Interviewer: The starting design is a nanobody against a bacterial toxin.

The target is MDYYKWNKEKNERLKTERGISFEQLTMHVERGDLLDIVTHSNQSKYPNQQVLVVEINNYVYLVPFIENENGKFLKTIIPSRKATRNYLGGKNGKNDTR

The nanobody is QVQLVESGGGLVQAGGSLRLSCAASGRIDDLYAIGWFRQAQGKEREFVATIALFDGETYYTNSVKGRFTISRDDATNTVYLQMNSLKPEDTAIYYCAAIPLDRADYGTDPRRYSYWGQGTQVTVSS

Predicted structure:
């Protein structure tokens, strides 16, 4: 069973600014909406970080995290038009043509 | 909370090149994308190019595709617009602008950009 942690103040900003939360994201992971786990594309700024690739309501979110002995510390939730096209475009066809 | 400072504008002959820089500071971890707009005398501000900061995806207006390249240096939090094969119609004030994460959407609409620089003049002489 994975153990998730996050900064509480960051989570409140995500709720207020975006209407999304780490609780919502982890619920989707537990429901089987985790599409992939990849290495962070920016290793110069974020060395040794990994990224959860999570589908929520037909859109893909990227969640950078650091893993240690106590679980996964989630850093933020980033909506990704590119990842939505790459991971979901074959299923939905034209969803990301905008 | 985010400040954008443009530089690199100037006077250049048609066919020449310029590289614009946009230095970002402040709460830059809350940004989704940084892009460029331009405004010629007597015209509306128009989208030029944008880059998504997390995965590097780029978008260009059609009139600059193949001539302009937007890029990012993560170490300095600076976004560049390399402008090649410049034409007199590229003459404008060029503005750097940023989309916050709470408005993360496909960003060609200036109303999506919450932070703006003061602009840098690019003049392309014939």

With each chain numbered sequentially, how does it sit?

Designer: The structures and binding effects here are all predictions, never measurements. In CDR1, D29 and D30 form salt bridges with target K45 and K10. In CDR2, F54 nestles among target H40, V51, L62, P64 and I78, while E57 pairs with target R85. CDR3 meets target E17, R18, P79 and R81.

Interviewer: Would you expect R27D, in CDR1, to loosen the hold?

Designer: Yes, sharply, in the prediction. No reliable pose emerges. Binder R27 has no lasting target contact, so the contacts don't explain why reversing its charge costs so much. The starting design remains the incumbent.

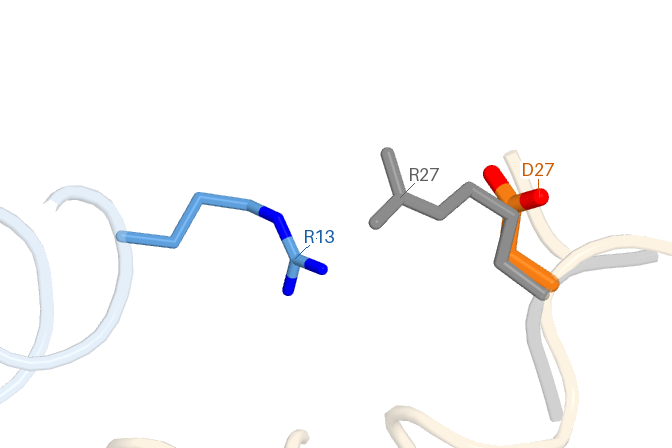
R27D overlaid on the incumbent's pose near target R13, with the old side chain gray, the new one orange and target residues blue. In every panel, a dashed line is a polar contact in that particular model; the text follows the consensus of the predictions, so the two can differ.

Interviewer: Does L31D+F54L raise, lower or preserve binding?

Designer: It preserves predicted binding. In CDR1, previously idle position 31 now forms salt bridges with target K10 and R18 and a hydrogen bond with T76. The smaller L54 loses target V51 and P64. The pose shifts, and binder Y32, D102 and A104 lose their packing, so gains and losses may cancel. Neither substitution is kept.

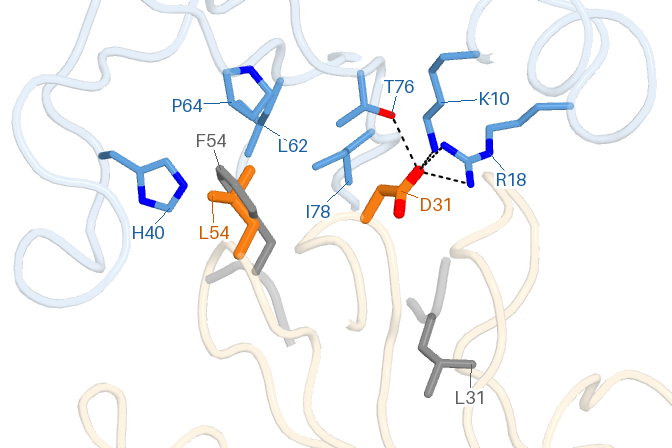
L31D+F54L with target K10, R18, H40, L62, P64, T76 and I78.

Interviewer: Does R103K, in CDR3, match, exceed or fall short of the incumbent?

Designer: It matches it in the prediction and isn't adopted. Both side chains are positive, and neither steadily engages the target.

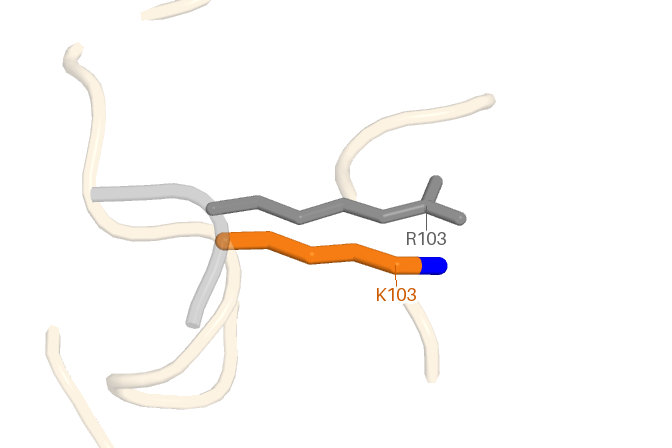
R103K, with no target residue close enough to draw.

Interviewer: Does D105R undermine what the incumbent does well?

Designer: No, predicted binding keeps pace. This CDR3 aspartate only grazes target R98, and arginine only grazes target E17. Such marginal contacts may leave the charge unimportant here. D105 stays.

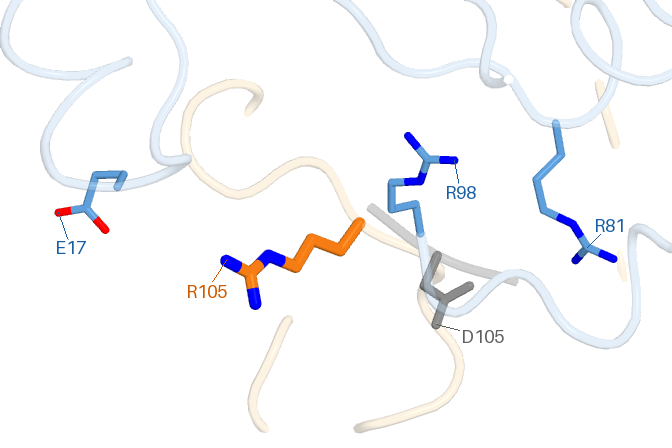
D105R with target E17, R81 and R98.

Interviewer: Does Y32W+E57D+D102Y hold on as well?

Designer: No, the predicted hold is far weaker, with no dependable pose. In the incumbent, Y32 rests on target P79, E57 pairs with R85, and D102 lies against E17. The larger rings might crowd the interface, but three simultaneous substitutions leave the cause open. The set is dropped.

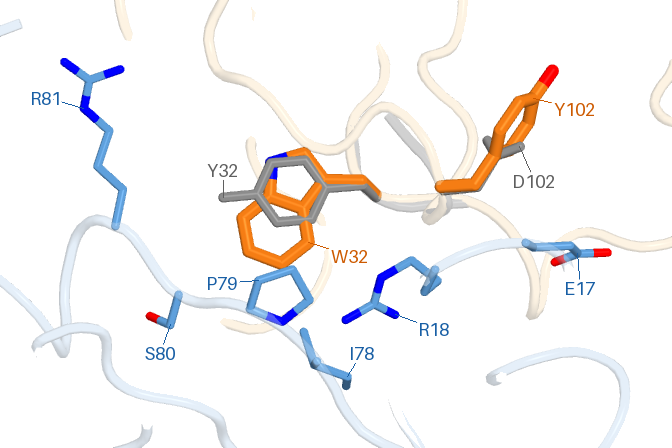
Y32W and D102Y overlaid on the incumbent's pose, with target E17, R18 and I78 through R81.

Interviewer: Would you expect Y106F, in CDR3, to weaken the grip?

Designer: No, the modelled grip is about the same. Without its hydroxyl, the ring still leans on target R81, though it loses R98, and binder E57 gains contact with R81. The hydroxyl appears dispensable, but the incumbent stands.

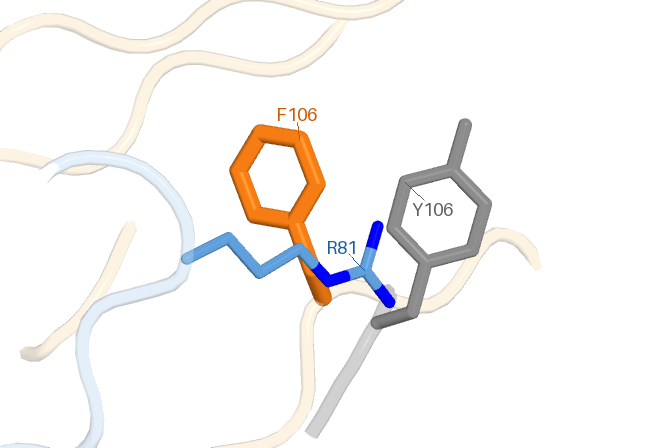
Y106F beside target R81, with the old binder overlaid on the new pose.

Interviewer: What does E57D alone do to binding?

Designer: It raises predicted binding. Glutamate forms a salt bridge with target R85, whereas aspartate bridges both R81 and R85 and still lies against K82. The shorter side chain probably positions the same charge better within this basic helix. This becomes the incumbent.

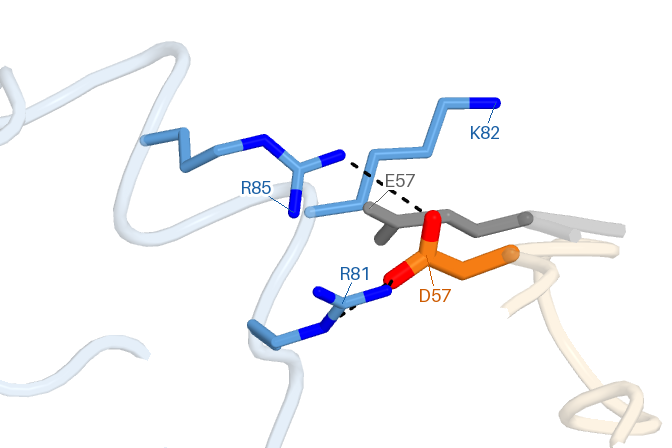
E57D with target R81, K82 and R85.

Interviewer: How does D29Y+Y32I+D105V compare with it?

Designer: It is predicted to fall far short, with no credible pose, and is discarded. In this incumbent, D29 just brushes target K45 and Y46, and D105 has no stable partner. Y32 sits against target I78 and P79 and hydrogen-bonds to the P79 backbone. Isoleucine's side chain cannot make that bond, a plausible but unisolated cause.

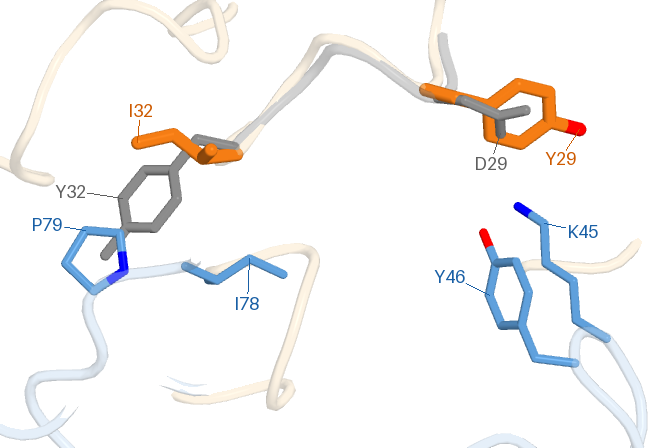
D29Y and Y32I overlaid on the incumbent's pose, with target K45, Y46, I78 and P79.

Interviewer: Does L31D+R103K undercut the incumbent?

Designer: No, it improves on it in the prediction, and both substitutions carry forward. Where leucine had no steady partner, D31 pairs with target K10 and R18 and hydrogen-bonds to T76. K103 settles against target Y59. As the pose shifts, binder Y32 leaves I78 and P79, while binder D29 reaches K10. An acid suits those two positive partners, though this design cannot divide the credit.

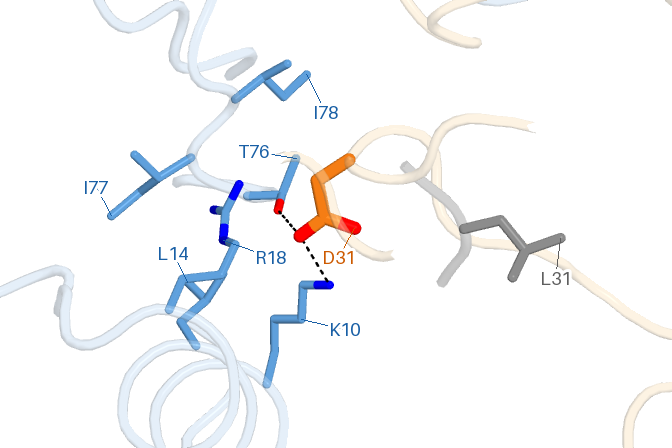
L31D with target K10, L14, R18, T76, I77 and I78, the old binder overlaid on the new pose.

Interviewer: Does the binder hold on as well with Y59F+P100L+D102Q?

Designer: Yes, and better, by prediction. In CDR3, L100 lies against target E17 and R18, where proline only skimmed E17. Q102 replaces a faint contact with target P79 by a hydrogen bond to the E17 backbone and packing against R18. In CDR2, the binder's own position 59 eases away from target R81. A closer CDR3 fit may explain the gain, but none of the three is isolated. All enter the incumbent.

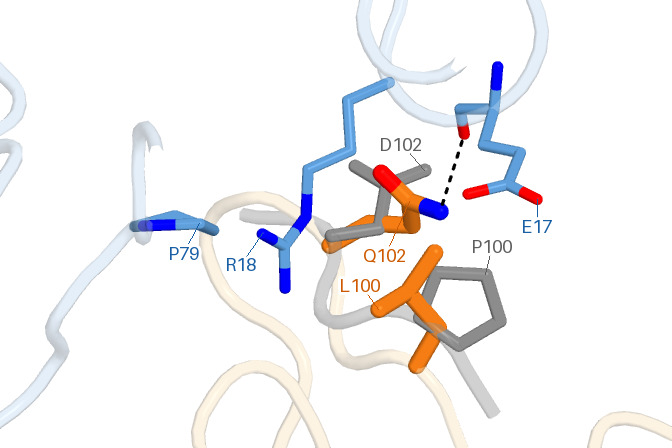
P100L and D102Q with target E17, R18 and P79.

Interviewer: Would you expect D31L+D57N to loosen the hold?

Designer: Yes, the predicted hold weakens greatly, and no trustworthy pose remains. Neutral side chains cannot form the salt bridges from D31 to target K10 and R18, or from D57 to target R81 and R85. Either loss could be responsible. Both aspartates stay.

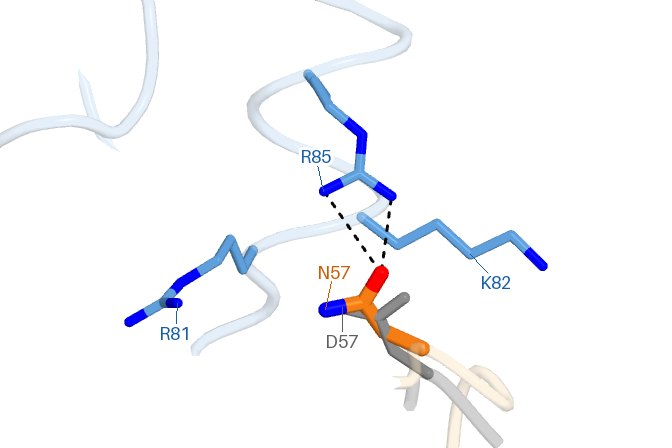
D57N with target R81, K82 and R85.

Interviewer: Does T50S+T58D, in CDR2, raise, lower or preserve binding?

Designer: It preserves computed binding and isn't retained. Position 50 has no steady target contact either way, and position 58 stays at the fringe of target R81. An added acid apparently offers little without forming a salt bridge.

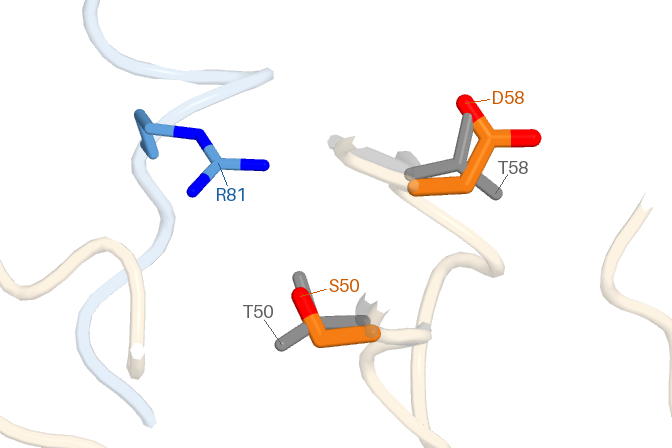
T50S+T58D with target R81.

Interviewer: Does F54L alone match, exceed or trail the incumbent?

Designer: It exceeds it in the prediction and takes its place. Leucine gives up target V51 but keeps H40, L62, P64, I78 and the backbone hydrogen bond to S41. Binder D30, D55 and R72 gain contacts with target H40, L62 and S41, respectively, though D29 loses its salt bridge and D74 a hydrogen bond. The smaller side chain may let its neighbours settle closer. Its earlier pairing with L31D was neutral, so context probably matters.

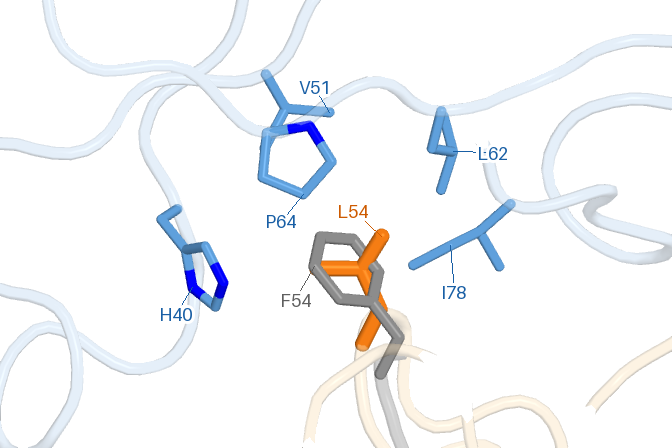
F54L with target H40, V51, L62, P64 and I78.

Interviewer: Does L101F, in CDR3, undermine that fit?

Designer: Yes, predicted binding falls. Phenylalanine keeps the backbone hydrogen bond to target R18 but loses leucine's packing against I78. Binder Q102, A104 and D74 also lose hydrogen bonds, suggesting that the bulkier ring unsettles the loop's seating. L101 stays.

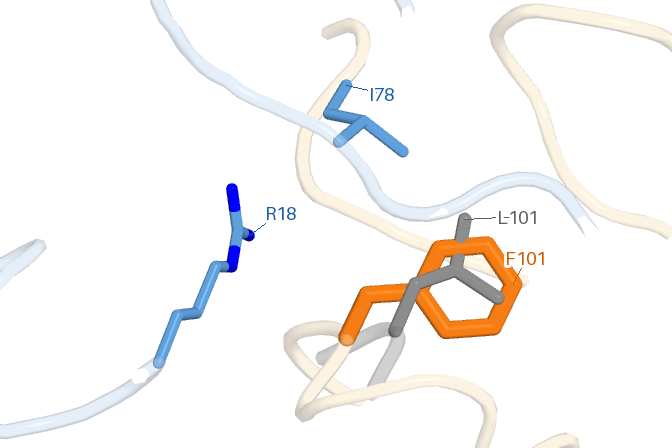
L101F with target R18 and I78.

Interviewer: Does L54Q+Q102N+K103W hold on as well as the incumbent?

Designer: No, it is predicted to do far worse, without a convincing pose, and is set aside. Glutamine puts a polar group into a largely hydrophobic pocket, the shorter asparagine may miss the target's E17 backbone, and tryptophan adds bulk where lysine meets target Y59. Any of them could contribute.

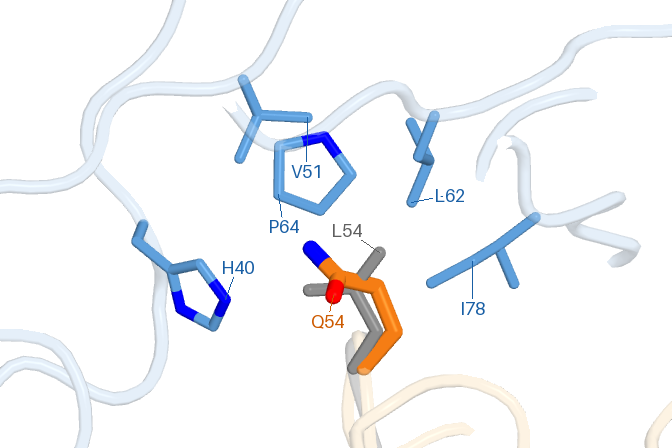
L54Q with target H40, V51, L62, P64 and I78.

Interviewer: Would you expect D31L alone to weaken the grip?

Designer: Yes, the modelled grip drops steeply, leaving no reliable pose. Leucine cannot replace the salt bridges to target K10 and R18 or the side-chain hydrogen bond to T76. The starting design tolerates leucine here, so the shifted pose seems to have come to depend on aspartate. D31 stays.

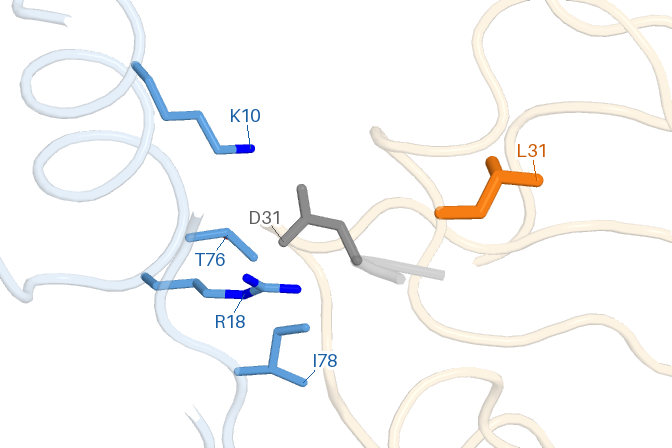
D31L overlaid on the incumbent's pose, with target K10, R18, T76 and I78.

Interviewer: Which design is best overall?

Designer: The one carrying L31D+F54L+E57D+Y59F+P100L+D102Q+R103K. Its predicted binding is far better than the starting design's, and its interface is modelled with confidence.

Its sequence is QVQLVESGGGLVQAGGSLRLSCAASGRIDDDYAIGWFRQAQGKEREFVATIALLDGDTFYTNSVKGRFTISRDDATNTVYLQMNSLKPEDTAIYYCAAILLQKADYGTDPRRYSYWGQGTQVTVSS

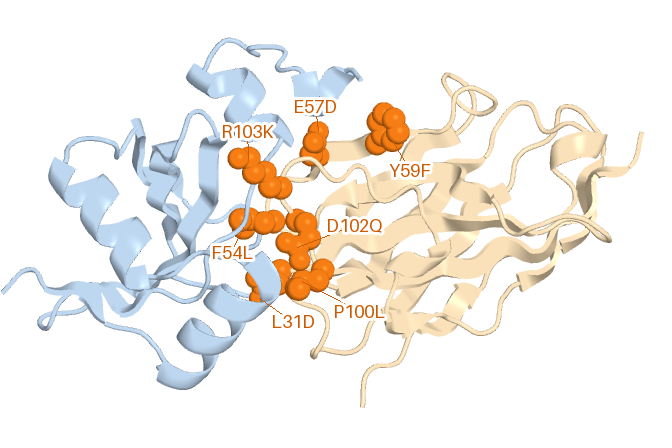
The final complex, with the target pale blue, the binder pale orange and side chains that differ from the start as orange spheres.

Interviewer: What does this target want from a binder?

Designer: The predictions favor short acids at two basic patches: binder D31 against target K10 and R18, and binder D57 against target R81 and R85. They favor leucine at binder 54, among target H40, L62, P64 and I78, and at binder 101, against I78. Binder L100, Q102 and K103 fit along target E17 and Y59, although their individual contributions are unresolved.

They argue against removing the charge at 31, placing phenylalanine at 101, or putting aspartate at 27. Combinations that add bulky rings at 32 and 102, or a polar group at 54, also fare poorly, with the cause less certain. Changing charge at the edge of the interface, as at 58 or 105, brings no predicted gain.